# Side-chain replacements in a nanobody against cytochrome c

The surface covered by this nanobody was a patch of helices and loops on cytochrome c from Pseudomonadota, where nonpolar side chains lay among polar groups and exposed backbone. All structures were modelled, and the effect of each replacement on binding was computed rather than measured.

Target sequence: MRRVGRLRAVLCAMALTVVGSAASHAQDRSGFEAKIEYCKTCHGLSAQGYRGWFPMPRLAGQQPQYLENQLRAFLEHRRTNPVMANAAHGLSSAMIASLATHLKNLDPKPIGGAPRGSLAVGKRIYEEGLPDSNVPACAACHGSDGKGQNEIPRLAGQLYEYTVGQLAGWTKTRGSATDTSAIMAPTSHNLARSQVEAVAAYVSYMQ

Starting nanobody: QVQLVESGGGLVQPGRSLRLSCAASGYTISTSFMAWYRQAPGKQRELVASISSGGATFYADSVKGRFTISRDNGKNTVYLQMNSLKPEDTAVYYCNVISKGYWGQGTQVTVSS

Co-folded model of the target and the binder:
Amino acid sequence: MRRVGRLRAVLCAMALTVVGSAASHAQDRSGFEAKIEYCKTCHGLSAQGYRGWFPMPRLAGQQPQYLENQLRAFLEHRRTNPVMANAAHGLSSAMIASLATHLKNLDPKPIGGAPRGSLAVGKRIYEEGLPDSNVPACAACHGSDGKGQNEIPRLAGQLYEYTVGQLAGWTKTRGSATDTSAIMAPTSHNLARSQVEAVAAYVSYMQ
Amino acid sequence: QVQLVESGGGLVQPGRSLRLSCAASGYTISTSFMAWYRQAPGKQRELVASISSGGATFYADSVKGRFTISRDNGKNTVYLQMNSLKPEDTAVYYCNVISKGYWGQGTQVTVSS
Repeated sequence: MRRVGRLRAVLCAMALTVVGSAASHAQDRSGFEAKIEYCKTCHGLSAQGYRGWFPMPRLAGQQPQYLENQLRAFLEHRRTNPVMANAAHGLSSAMIASLATHLKNLDPKPIGGAPRGSLAVGKRIYEEGLPDSNVPACAACHGSDGKGQNEIPRLAGQLYEYTVGQLAGWTKTRGSATDTSAIMAPTSHNLARSQVEAVAAYVSYMQ
Repeated sequence: QVQLVESGGGLVQPGRSLRLSCAASGYTISTSFMAWYRQAPGKQRELVASISSGGATFYADSVKGRFTISRDNGKNTVYLQMNSLKPEDTAVYYCNVISKGYWGQGTQVTVSS
């Protein structure tokens, strides 16, 4: 009886460690693939965004730290969107990091379709700002190429309608006073509607 | 009173270097994004370089590889190292706290033979 019990315990321990390790890796890959495909059902098959009645922003090429910060902000209701709060629900920190890294590596062409009549105005605002209105050059933080850095988001190729909505209504959905929000909130407030539309159109065509 | 005081400008020959300083008083810059702008005669003010509170830097294409922005939060000061100066770099250089109405009075840089 003692020898049979020891042999069963050893086999169970070895089987548990092997099964646990293999099942963990398979669940991680399967869980990741399911989550990334779920993101793409709304944000586009290439994560390039989706133009519709409710524009779904481009996630492709976005800065991983920005994506992680925004997913946590949705979960913590520091950024308001019931759909995104539900979509981010149950994501572990490890899953969020993996999703953000994967999305960073996608580089689809911009969707296009923004108005073209104010692109020169948008370019000037992006590169020079509006010093008399206390609007800094967008390039000062988001880069001359619009790709962002660290927690500063990429703007290049972002949907026109999404960018207009964010700049025109910044404080409606983003209540937290972080250092980044402390800069963007007054910046968005100091832009007239036509200036918002001009710069949003300009960044929508950046690659 | 918030003050930004630029210094280090002057007349230099092409290919030489200058280091601009921007000392802030009445305002702590450690959590702020800081920028250098310049304005040449008859032109609009343009961004030259910026630095985030975390030390990330951005440069205008015309100055990339020649200019370096840096900050010393302990001295409440921002710097612009300007190497390989060209006549087209001639301008008044201004320090700015991004998203604030705080500007320095400017320092003249003249690059000519």

In the starting model, binder Phe33, in the first complementarity-determining region (CDR1), rested against target Cys141, Ile152 and Ile183. Binder Phe58 in CDR2 covered target Ala140 through Gly143 and Gln149, while CDR3 reached target Asn134, Pro136 and Thr187. Each variant was made from the parent sequence, meaning the best design up to that point.

## 1. S32R+F58W+I98L+K100H

S32R+F58W+I98L+K100H was predicted to impair binding. The replacements altered binder Phe58, Ile98 beside target Pro136, Lys100 with its backbone hydrogen bond to target Asn134, and Ser32, which had no consistent partner. The variant could not be placed reliably, so the cause remained unresolved.

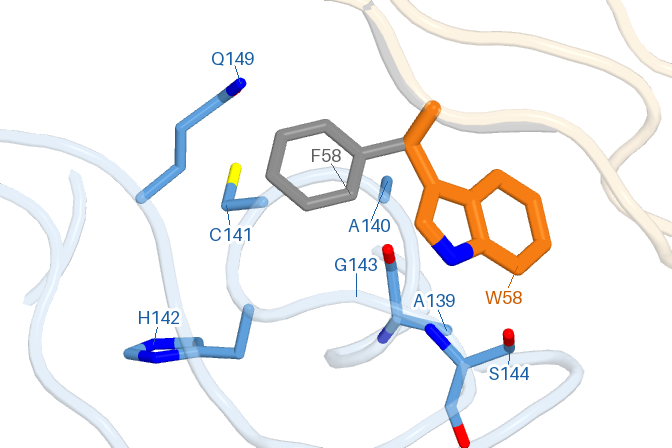
F58W is overlaid on the parent pose near target Cys141 and Gln149, with the old side chain gray, the new one orange and target residues blue. Here and below, any dashes link polar atoms that lie close in one sampled model; the text goes by what most predictions agree on, which may be fewer bonds.

## 2. G101N

G101N was expected to hurt binding. Binder Gly101 in CDR3 had only grazed target Asn134, and the asparagine variant had no dependable pose. That marginal contact did not explain the loss.

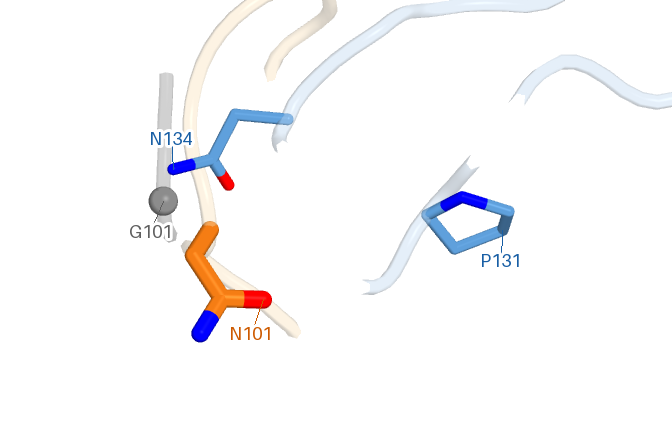
G101N is shown with target Pro131 and Asn134.

## 3. S53H+T57N

S53H+T57N was predicted to be tolerated, leaving binding about the same. In CDR2, binder position 53 traded a faint contact with target Asp179 for one with Glu151. Binder Asn57 gained a hydrogen bond to target Gln149, though through its backbone rather than its new amide. The parent sequence was retained.

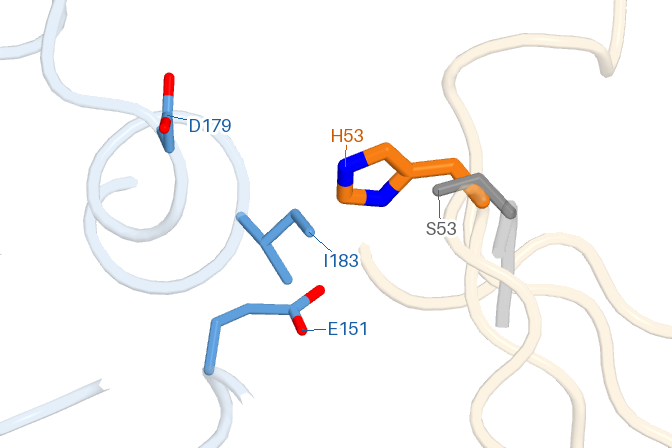
S53H is shown with target Glu151, Asp179 and Ile183.

## 4. I98Y+G101N

I98Y+G101N was predicted to be damaging, and no reliable complex emerged. Tyrosine may have been too bulky where binder Ile98 met target Pro136, but G101N had already been unfavorable alone.

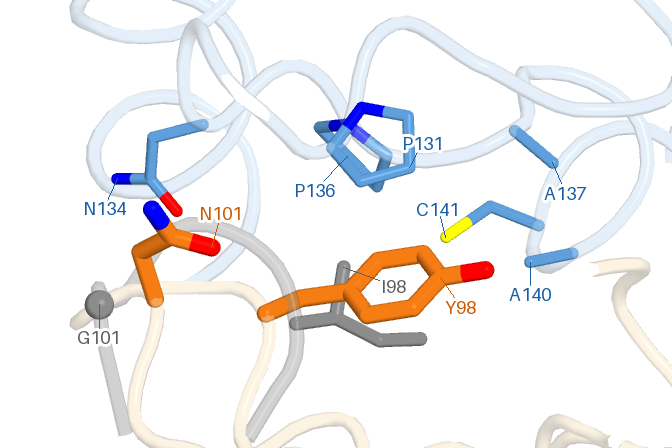
I98Y+G101N is overlaid on the parent pose near target Asn134 and Pro136.

## 5. S99D

S99D was predicted to improve binding and entered the parent sequence. Binder Ser99 in CDR3 had hydrogen-bonded to target Thr187 and, through its backbone, to Asn134. Aspartate instead lay against target Ile183, while binder Phe58 lost contact with target Ala140. These changes offered no clear explanation for the gain.

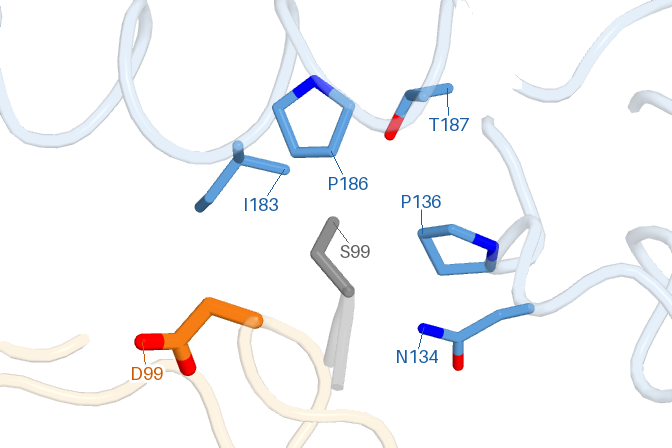
S99D is shown with target Asn134, Ile183 and Thr187.

## 6. F58Y+I98L+D99Y

F58Y+I98L+D99Y was expected to hurt binding severely. The original side chains had met target Cys141, Pro136 and Ile183, respectively, and the variant lacked a trustworthy pose. A large ring at binder position 99 may have crowded CDR3, although its effect was not isolated.

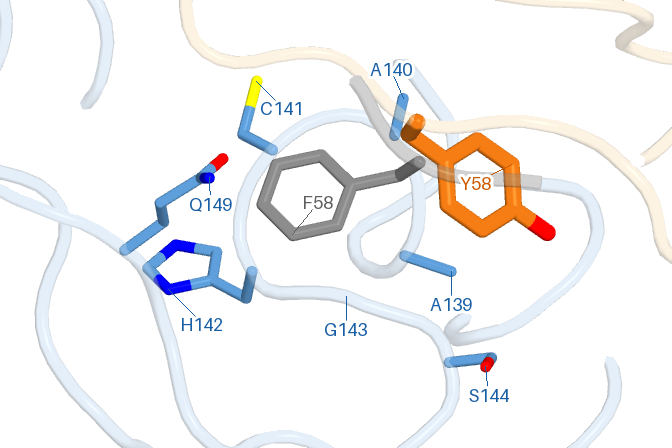
F58Y is shown with target Cys141, His142 and Gln149.

## 7. S53Y+D99L

S53Y+D99L was predicted to impair binding. Binder Ser53 had no stable partner, whereas Asp99 had contacted target Ile183. Loss of polarity at position 99 was a plausible cause, but the new contacts could not be established.

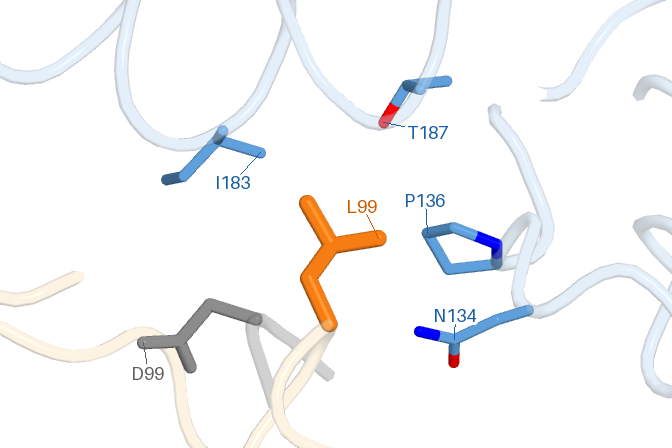
D99L is shown with target Asn134, Pro136, Ile183 and Thr187.

## 8. F33N+S50I+S52L+G101N

F33N+S50I+S52L+G101N was predicted to be advantageous and became the parent sequence. The nanobody shifted, and its framework lost contacts with target Ala137 and Ala139. Binder Ile50 met target Pro136, replacing the serine's hydrogen bond to the Ala140 backbone. Binder Leu52 reached target Thr180 and Ile183, where serine had made no lasting contact, while Asn33 gave up the phenylalanine's packing and only brushed target Ala182 and Ile183.

New nonpolar contacts from CDR2 may have outweighed these losses, but no single replacement could be credited. G101N, unfavorable alone, was carried along.

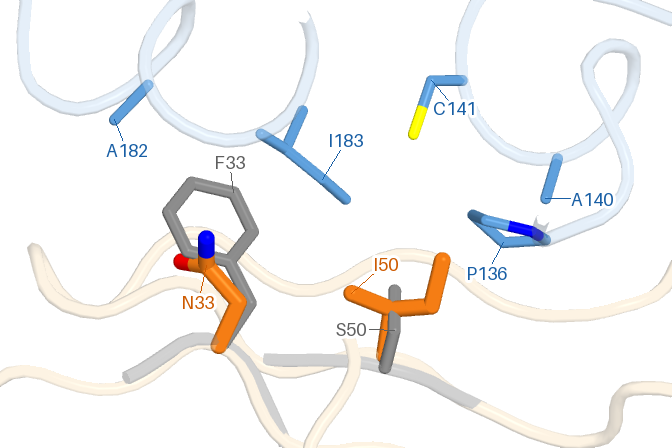
F33N+S50I is shown near target Pro136, Ala140 and Ile183, with the old binder overlaid on the new pose.

## 9. N33F+K100Q

N33F+K100Q was expected to help binding, and both replacements were kept. The restored binder Phe33 lay against target Ala182, Ile183 and Pro186. Binder position 100 lost its backbone hydrogen bond to target Asn134, while Asn101 settled against that residue. Fuller coverage of the helix may have contributed, although the replacements were not separated.

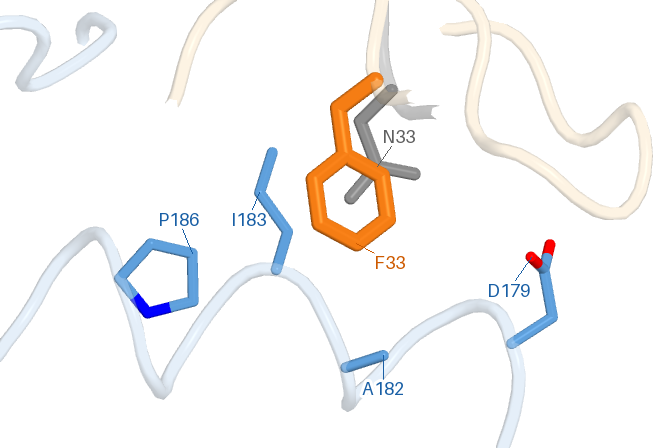
N33F is shown with target Ala182, Ile183 and Pro186.

## 10. F33N+I98V+D99N

F33N+I98V+D99N was predicted to improve binding greatly and became the parent sequence. Binder Asp99 had simply rested on target Pro186. Asn99 kept that contact, hydrogen-bonded to target Thr187 and the Asn134 backbone, and bonded through its own backbone to target Asn190. An amide can donate hydrogen bonds that a carboxylate cannot, which probably suited this site.

Binder Val98 fitted against target Pro136 and Ile183, which isoleucine had only skimmed. Meanwhile, binder Asn33 lost the ring's packing, and Ser53 lost a hydrogen bond to target Asp179. The gain belonged to the combination.

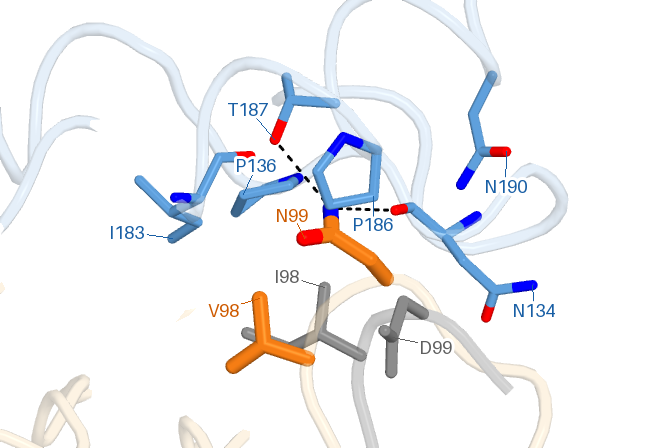
D99N+I98V is shown with target Asn134, Pro136, Thr187 and Asn190.

## 11. L52G+F58W+N101D

L52G+F58W+N101D was predicted to be highly damaging. It removed the binder leucine touching target Thr180, enlarged the ring against target Cys141, Gln149 and Ile152, and added a charge near target Asn134. Without a credible pose, any of these remained a possible cause.

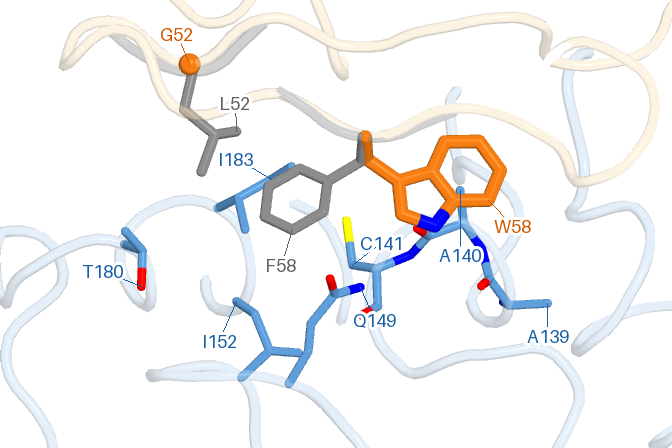
F58W+L52G is overlaid on the parent pose near target Cys141, Ile152 and Thr180.

## 12. L52Y+F58Y+N99H+N101Y

L52Y+F58Y+N99H+N101Y was expected to hurt binding substantially. Every replacement added bulk, and the variant could not be positioned with confidence. Disruption of the hydrogen bonds around binder Asn99 was one possible reason, alongside disturbed CDR2 packing.

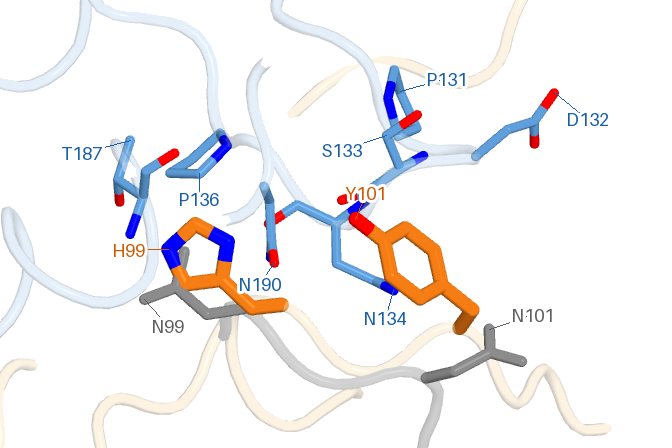
N99H+N101Y is overlaid on the parent pose near target Asn134, Thr187 and Asn190.

## 13. I50F+F58W+Y59F

I50F+F58W+Y59F was predicted to impair binding markedly. The pose moved, taking binder position 58 from target Cys141, Gln149 and Ile152 to Asn134, Pro136, Pro186 and Thr187. Binder positions 50 and 59, previously marginal, now met target Thr187 and Asn134, respectively. However, binder Tyr37 and Arg45 left target Pro131, and Val98 left target Pro136. The new contacts apparently could not compensate for the displaced ones.

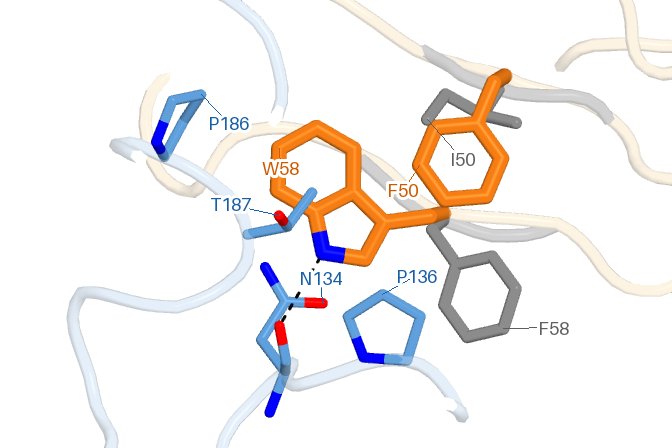
F58W+I50F is shown near target Asn134, Pro186 and Thr187, with the old binder overlaid on the new pose.

## 14. N99M

N99M alone was predicted to be severely damaging. No reliable pose was obtained, but the longer, nonpolar methionine lacked the binder's amide. This suggested that the hydrogen bonds to target Thr187 and the Asn134 backbone mattered.

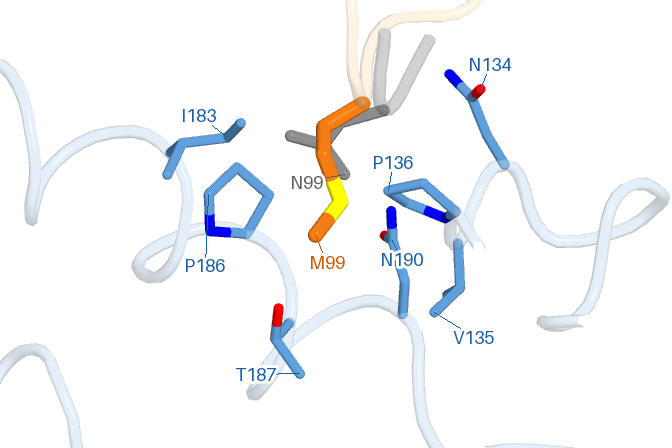
N99M is shown with target Asn134, Pro186, Thr187 and Asn190.

## 15. N99P

N99P was expected to hurt binding greatly. Binder Pro99 still touched target Pro186 and made a backbone hydrogen bond to Asn134, but the bonds to target Thr187 and Asn190 disappeared. Proline has neither a polar side chain nor a backbone NH, which probably explained the loss. Added packing elsewhere on target Ile183 and Asn134 did not offset it.

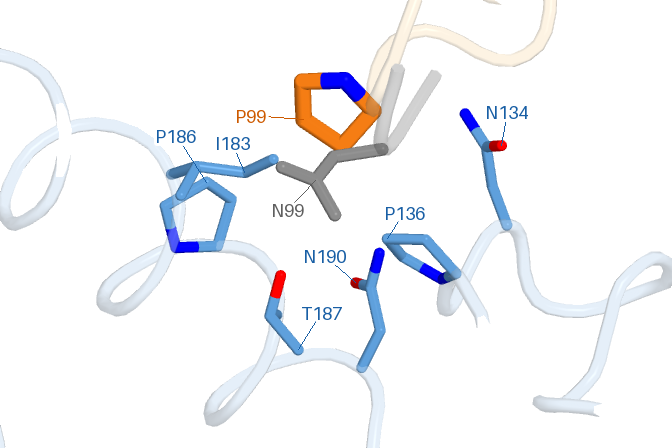
N99P is shown with target Asn134, Pro186, Thr187 and Asn190.

## 16. F58S

F58S was predicted to impair binding sharply. Binder Ser58 gained a hydrogen bond to the target Ala140 backbone but gave up the ring's contacts with Cys141, Gln149 and Ile152. That polar link appeared to be a poor substitute for covering a largely nonpolar patch.

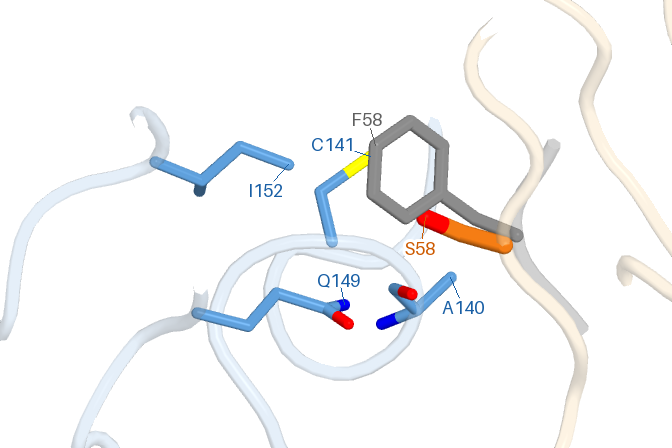
F58S is shown with target Ala140, Cys141, Gln149 and Ile152.

## 17. N33F+L52S

N33F+L52S was predicted to be strongly damaging. In a shifted pose, binder Phe33 pressed against target Ile183, but Ser52 lost the leucine's contact with target Thr180 and merely grazed Asp179. Binder Arg45 also left target Pro131, and Asn99 lost its bond to target Asn190. Because Phe33 had been compatible with the gain in variant 9, losing Leu52 was the likelier cause, though it was not tested alone.

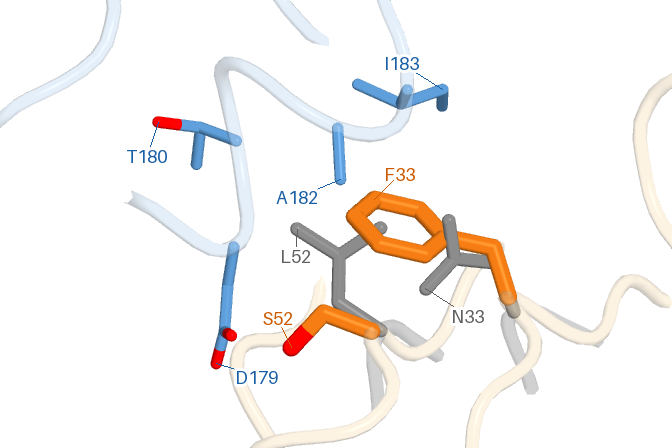
N33F+L52S is shown with target Asp179, Thr180 and Ile183.

## Final design and target preferences

Variant 10 was the best overall, carrying F33N+S50I+S52L+I98V+S99N+K100Q+G101N relative to the start. Its interface was modelled with confidence, and its predicted binding was far better than that of the starting nanobody.

Final nanobody: QVQLVESGGGLVQPGRSLRLSCAASGYTISTSNMAWYRQAPGKQRELVAIILSGGATFYADSVKGRFTISRDNGKNTVYLQMNSLKPEDTAVYYCNVVNQNYWGQGTQVTVSS

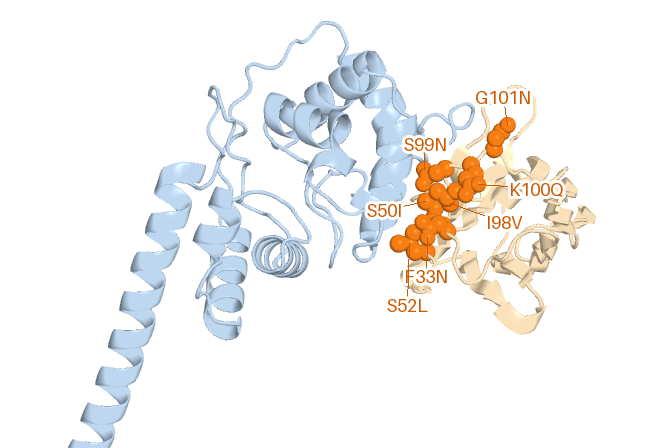
The final complex is shown with the target pale blue, the binder pale orange and side chains differing from the start as orange spheres.

The predictions most clearly favored asparagine at binder position 99, hydrogen-bonding with target Asn134, Thr187 and Asn190, and phenylalanine at position 58, covering target Cys141, Gln149 and Ile152. Combined replacements also supported modest aliphatic side chains, with binder Leu52 against target Thr180 and Val98 against target Pro136 and Ile183. The binder framework completed the interface, with Tyr37 and Arg45 on target Pro131 and Asp61 hydrogen-bonded to target Ser144.

The predictions disfavored methionine or proline at binder position 99 and serine at 58. On weaker evidence from combinations, they also argued against leucine or aromatic rings at 99, tyrosine or tryptophan at 58, and glycine, serine or tyrosine in place of Leu52.